Side-chain choices for a minibinder against a bacterial phosphatase-family protein

How does a small protein hold on to a site made mostly of loops, where charged groups, exposed backbone and oily side chains lie close together? Covering the oily patches helps, but each polar group stripped of water needs a new partner. Our 63-residue minibinder faces this problem on a bacterial endonuclease/exonuclease/phosphatase domain-containing protein.

Target sequence: MFSVTTFNIRFDDTSERKKSWELRKTLTKSLLDKYQWDFMGVEEPLLPQMLDMKAMLDWDYFGVGRDDGLEKGEFTAVFYNSTRFTLLQEGHFWLSDTPDVPSIHSTAMFPRICVWGKFADSDGKQFYLFNTHLDHISEEARLFASQLLLKKAAIIAENSPVIVLGDFNTQPNTPTYNYITEKYQDAQLISQKPAKGPTGCFHDFHPLRPENELEKIDYIFVSNEFQVNTYETIVDEVDGFSASDHFPVTANLDWK

Starting binder: RGFHSDPFTDEEKLERLQHLAEKAGGKPDERAMIAYTARYLAKRVPDDPELQARFLKLAKELE

Co-folded model of the target and the binder:
Amino acid sequence: MFSVTTFNIRFDDTSERKKSWELRKTLTKSLLDKYQWDFMGVEEPLLPQMLDMKAMLDWDYFGVGRDDGLEKGEFTAVFYNSTRFTLLQEGHFWLSDTPDVPSIHSTAMFPRICVWGKFADSDGKQFYLFNTHLDHISEEARLFASQLLLKKAAIIAENSPVIVLGDFNTQPNTPTYNYITEKYQDAQLISQKPAKGPTGCFHDFHPLRPENELEKIDYIFVSNEFQVNTYETIVDEVDGFSASDHFPVTANLDWK
Amino acid sequence: RGFHSDPFTDEEKLERLQHLAEKAGGKPDERAMIAYTARYLAKRVPDDPELQARFLKLAKELE
């Protein structure tokens, strides 16, 4: 069994001093030390935040900054437990009509990427993991991106097991969600044990707000080869202070 | 929500938000998010008060 997590880190916005990475990174480290997730898909960290998290975990990662496919802009990336899993292949693409070069879809505000990795476990079982961060404004842009992602996943992974996770910026029963769930299962809905914590994960730096004010916009989707043993929205905070404006969401997976 | 960095200048960001606002039409969730994005970007141009005012004007029109 192994854990997969998506965690929007919230970029270091220095114009919002009380929400700066400098103040949040200690609590971030506490989460990483406590939970030790085997795979952590991250969205929004800038390069300095990536370097800090690499030092916190002493793990390998893959992923790129969305502005240039190198180190500029918000990263979409995956930290992984290299003692348990071997990275065999990796790549990334822009969620646009020109996926191979830095670009922005005509209905999106910013460049958006998907990153992916092919992995083998210690038994040699292979699977693909995709992490993404979709447009925050346009459902049309998010639907286009999900259609491209699933097309690319079908070509890249063929008949292999697939995990698709990240910040989709869309709620259940939207066109984007419905499109994805025609092929992949929402881990929160199929977990064998009742899901722990709130359904929603986005709290906008108000981790104590009522559950009906949380938005479910981060997802872990899995193909049929996976059993979801548990699913949890991680609500850890200290005196109303949280590591990000999102709770991490994590699933414990096994092979069927 | 992923507001940091992109290949656009601040004026190009405003032009892109104006385009997305026309495309959104009356969709309340998209209008709200465009307005929120405009207010966020206005905070990042304090040294250009004319451009800042244009971002805030767009936000007010959508709210």

All structures and binding effects here are computed, not measured. Each step changes the current lead, initially the starting binder, and only an improvement replaces it.

Q: Which way does p.Arg16Glu + p.Arg44Lys shift affinity?

A: Sharply downward, by prediction. In the lead, binder Arg16 hydrogen-bonds to the backbone of target His105 and Ala108, while binder Arg44 pairs with target Asp13. The variant cannot be placed reliably. Glutamate cannot donate those hydrogen bonds, a plausible cause, though either change could contribute.

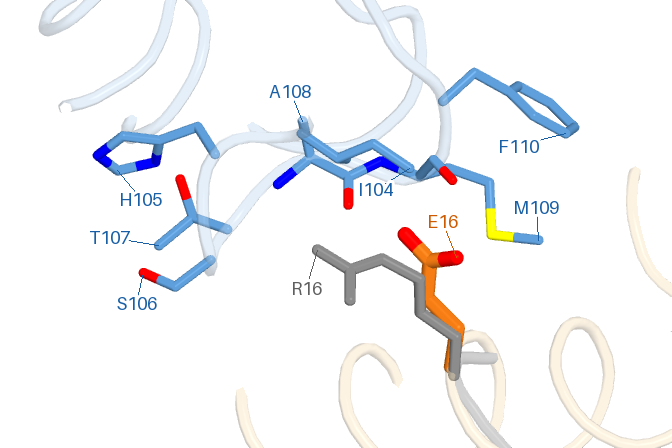
The p.Arg16Glu change overlaid on the earlier pose, with the old side chain gray, the new one orange and target Ile104 through Phe110 blue. The close-ups each come from a single predicted structure, whose polar contacts are dashed; only those that persist from model to model count as bonds in the text.

Q: Does p.His4Ala + p.Leu17Ile leave binding unchanged?

A: Yes, predicted binding is about the same. Binder Ala4 loses target Leu46 and Arg66 but keeps Phe11 and its backbone bonds to Glu74. Binder Ile17 meets target Met109 as leucine does. The surviving contacts apparently suffice.

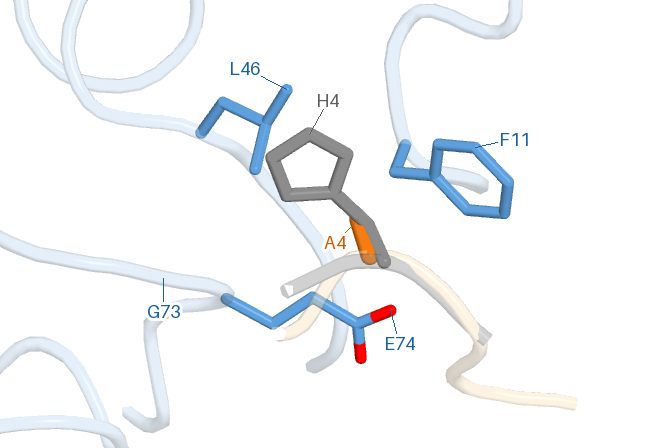
The p.His4Ala change beside target Phe11, Leu46 and Glu74.

Q: Does p.Gly2Asn + p.Glu30Ser hurt binding?

A: No, modelled binding hardly moves. Binder position 2 loses its backbone hydrogen bonds to target Glu44 and Arg66, while position 30 still only grazes the surface. New contacts, including a salt bridge from binder Lys27 to target Glu140, may compensate.

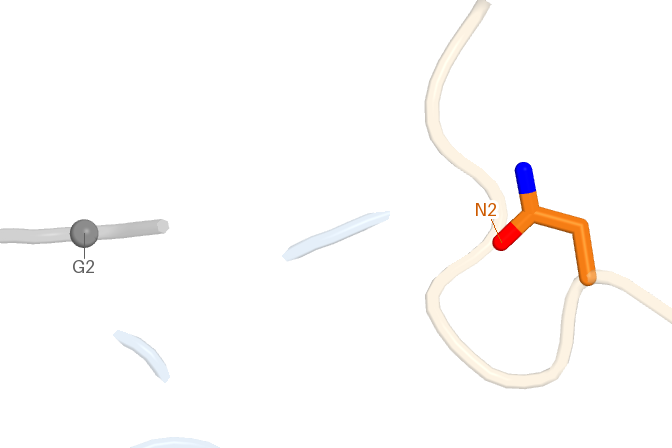
The p.Gly2Asn change, with the old binder overlaid on the new pose.

Q: Would you expect p.Glu30Leu to improve, impair or maintain binding?

A: It is expected to maintain it. Leucine settles against target Ile137 and Ser138, which glutamate only brushes, but the closer fit brings no evident advantage.

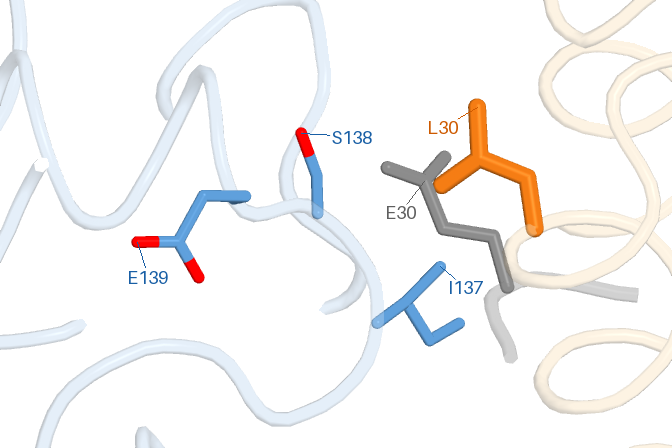
The p.Glu30Leu change beside target Ile137, Ser138 and Glu139.

Q: Is p.Phe3Asn + p.Lys23Tyr a downgrade from the current lead?

A: Yes, a predicted downgrade. Binder Phe3 lies against target Phe11 and His136 and bonds through its backbone to Glu74. Asparagine keeps none of this, and the binder shifts. Binder Tyr23 gains a hydrogen bond to target Glu140. Lost hydrophobic contact may outweigh that gain, but the changes are not tested separately.

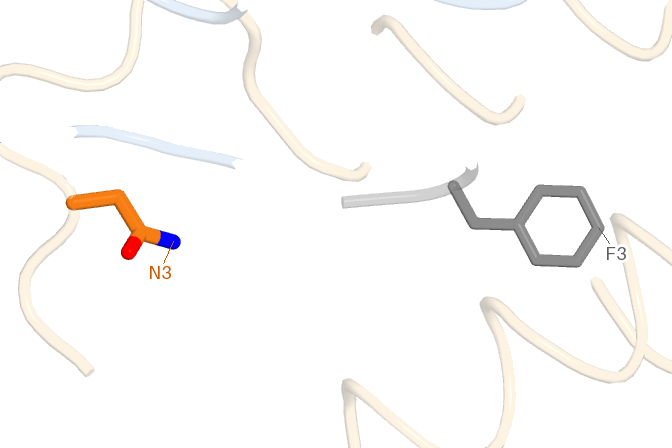
The p.Phe3Asn change, with the old binder overlaid on the new pose.

Q: In which direction does p.Arg1Lys move affinity?

A: Neither, by prediction. Lysine is also long and positive, and it preserves the salt bridge to target Glu215, the contacts with His136 and Phe202, and the backbone bonds to Glu44 and Arg112.

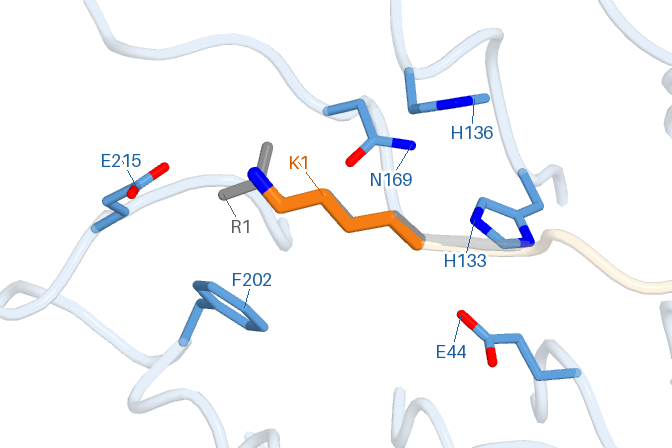
The p.Arg1Lys change among target Glu44, His136, Phe202 and Glu215.

Q: Does p.His19Tyr leave binding unchanged?

A: No, predicted binding goes up. Histidine scarcely reaches target Ser106, whereas tyrosine hydrogen-bonds to its backbone, probably thanks to its longer reach. Binder Glu30 also gains contact with target Ser138. This variant becomes the current lead.

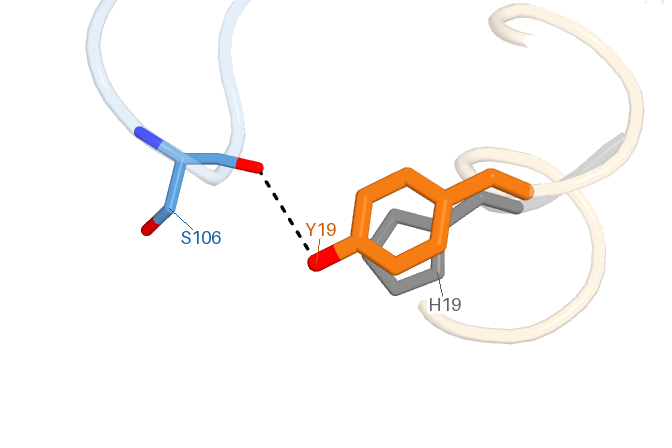
The p.His19Tyr change beside target Ser106.

Q: Does p.Phe3Leu hurt binding?

A: No, computed binding is essentially unchanged. Leucine retains the contacts with target Phe11, His136 and Glu74, suggesting that an aromatic ring is optional here. The lead keeps phenylalanine.

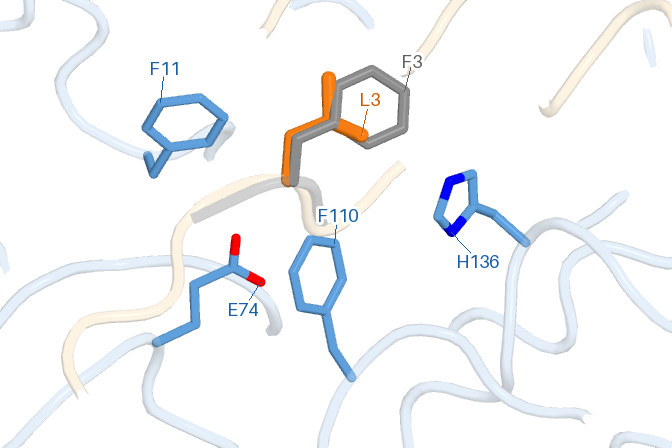
The p.Phe3Leu change among target Phe11, Glu74, Phe110 and His136.

Q: Does p.Phe3Leu + p.Leu41Phe improve, impair or maintain binding?

A: It is predicted to improve it. Binder Leu41 hardly meets target Met109, but the larger Phe41 rests against both Met109 and Phe110. Binder Leu3 keeps its position's contacts and is neutral alone, so the gain probably comes from Phe41 covering this oily patch. Both changes enter the lead.

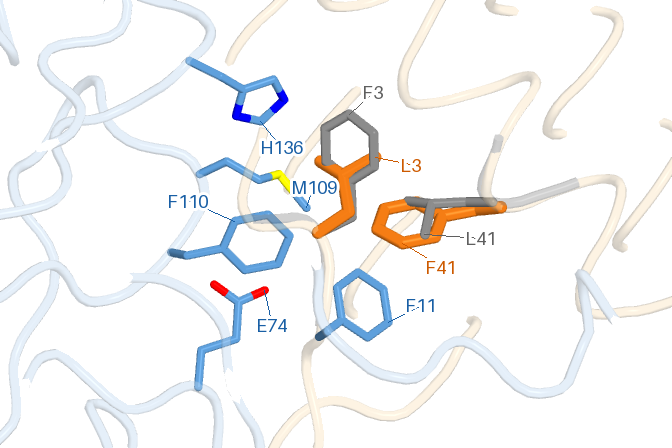
The p.Phe3Leu + p.Leu41Phe changes with target Phe11, Met109, Phe110 and His136.

Q: Should we consider p.Leu3Met + p.Leu20Tyr a downgrade?

A: Yes, a large predicted one. Binder Met3 trades target Phe11 for Phe110. Binder Tyr20 keeps leucine's contacts with target Thr107 through Met109 and adds hydrogen bonds to their backbone, but binder Arg16 and Tyr19 lose their bonds to target His105 and Ser106. The bulky ring may disturb its neighbours, although methionine could share the blame.

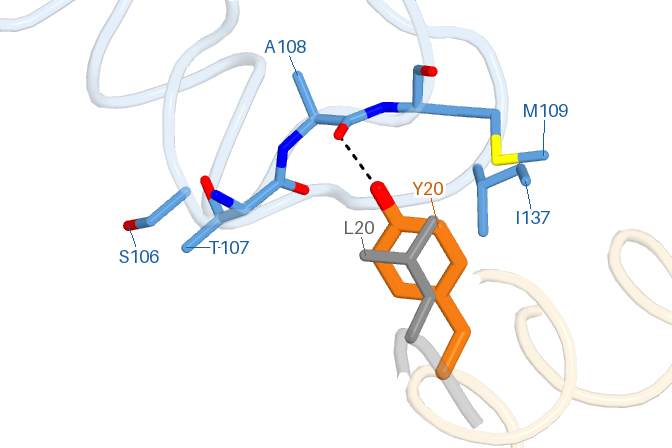
The p.Leu20Tyr change beside target Ser106 through Met109 and Ile137.

Q: Which way does p.Gly2Gln shift affinity?

A: Downward, by prediction. Glutamine loses glycine's backbone bonds to target Glu44 and Arg66, and binder Arg1 lets go of target Glu44, Arg112 and His136. The earlier asparagine variant spares those Arg1 contacts, so the wider disruption may explain the difference.

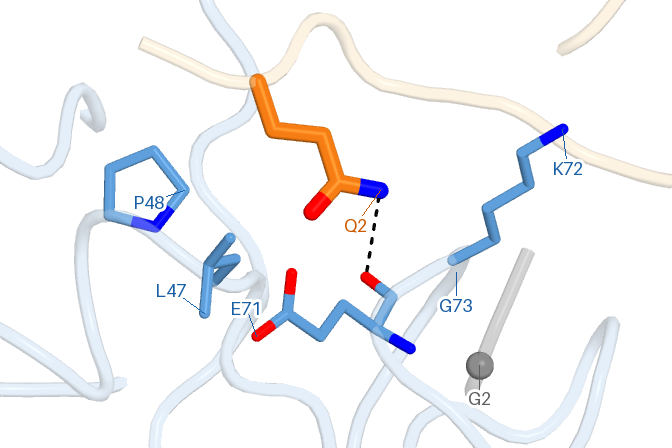
The p.Gly2Gln change near target Leu47, Pro48 and Glu71 through Gly73, with the old binder overlaid on the new pose.

Q: Does p.Lys60Glu leave binding unchanged?

A: Yes, essentially, in the model. Position 60, on the binder's third helix, makes no lasting target contact with either charge.

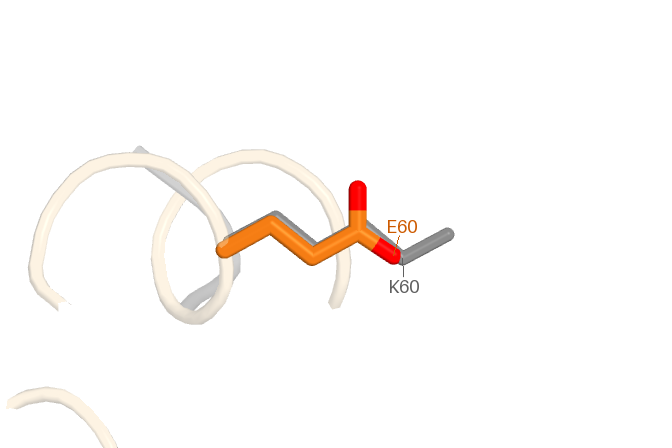
The p.Lys60Glu change, with no target residue close enough to draw.

Q: Does p.Arg1Gln hurt binding?

A: No, predicted binding stays about level. Glutamine gives up the salt bridge to target Glu215 and the contacts with Phe202 and Asn169. It keeps target His136 and the backbone bonds to Glu44 and Arg112, which may matter more than charge.

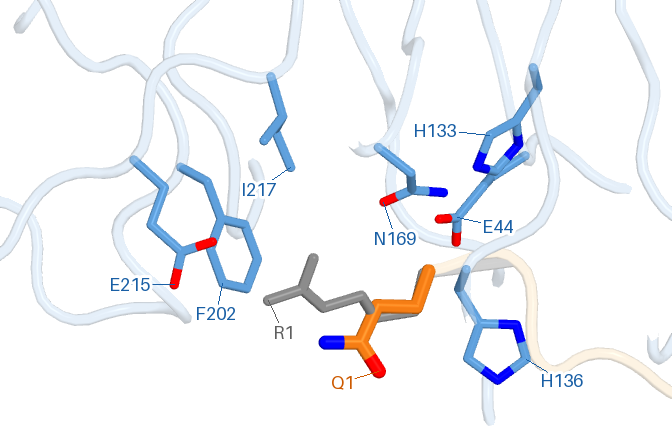
The p.Arg1Gln change among target Glu44, His136, Asn169, Phe202 and Glu215.

Q: Will p.Phe8Met + p.Arg16Ile improve, impair or maintain binding?

A: It is predicted to impair it severely, and no dependable binding arrangement emerges. In the lead, binder Phe8 covers target Ile104 and Phe110, while binder Arg16 donates hydrogen bonds that isoleucine cannot supply. Both variants lacking Arg16 fare badly, which points to that residue, though each carries a second change.

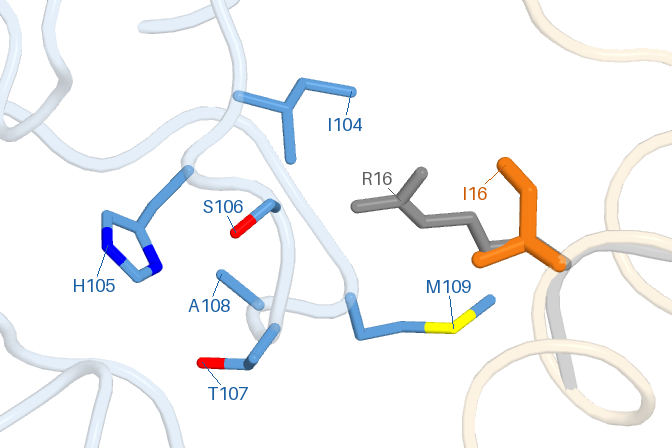
The p.Arg16Ile change overlaid on the earlier pose, beside target Ile104 through Met109.

Q: Is p.Pro7Val + p.Tyr40Phe a downgrade from the current lead?

A: No, a predicted upgrade. Binder Val7 keeps proline's contact with target Asp67 and adds Pro111. Binder position 40 exchanges a hydrogen bond to target Asp13 for contact with Phe11, and binder Ser5 and Asp6 gain hydrogen bonds to target Asp67. Better nonpolar contact or a loop freed from proline's constraint could be responsible. Both changes are carried forward.

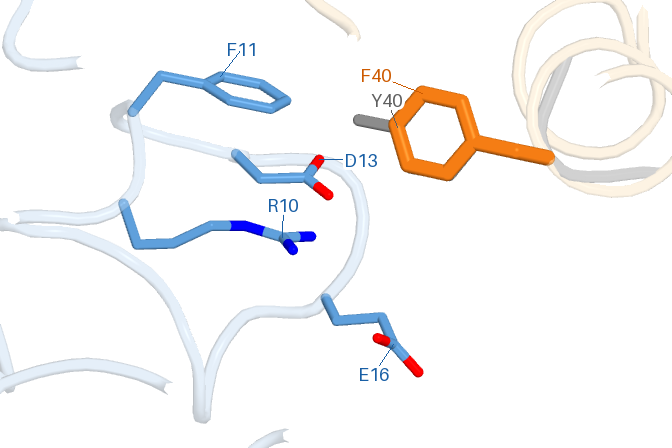
The p.Tyr40Phe change beside target Arg10, Phe11 and Asp13.

Q: In which direction does p.Leu20Val move affinity?

A: Neither; predicted affinity is about the same. The shorter valine leaves target Thr107, Ala108 and Met109 and touches Ile137 instead, perhaps an even hydrophobic exchange. The lead keeps leucine.

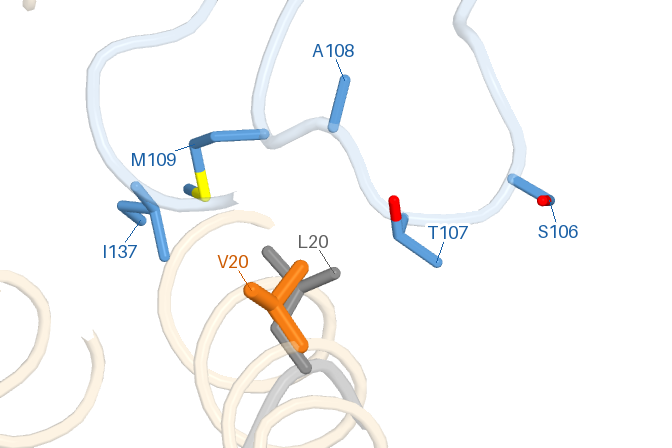
The p.Leu20Val change beside target Ser106 through Met109 and Ile137.

The best design overall carries p.Phe3Leu + p.Pro7Val + p.His19Tyr + p.Tyr40Phe + p.Leu41Phe and is predicted to bind far better than the start.

Its sequence: RGLHSDVFTDEEKLERLQYLAEKAGGKPDERAMIAYTARFFAKRVPDDPELQARFLKLAKELE

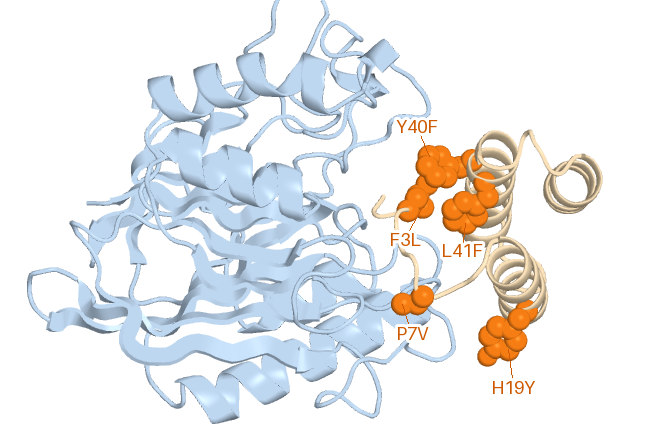
The final complex, with the target pale blue, the binder pale orange and side chains that differ from the start as orange spheres.

What, then, does this target want? Along its loop from Ile104 to Pro111, the predictions favor hydrogen bonds to the backbone from binder Arg16 and Tyr19, with nonpolar cover from binder Val7, Phe8 and Phe41. Leucine or isoleucine suits binder position 17, and leucine or valine suits position 20.

Elsewhere, they favor a binder N-terminus held by backbone hydrogen bonds, with glycine at position 2 and leucine or phenylalanine at 3. On the binder's second helix, Met33, Ile34 and Thr37 engage the target's His136 and Ile137 patch, Phe40 meets target Phe11, and Arg44 pairs with target Asp13. Binder positions 1, 4, 30 and 60 tolerate the substitutions tried.

The predictions argue against glutamine at binder position 2 and, on the evidence of paired changes, against replacing Arg16, putting a small polar residue at 3 or crowding position 20 with a ring.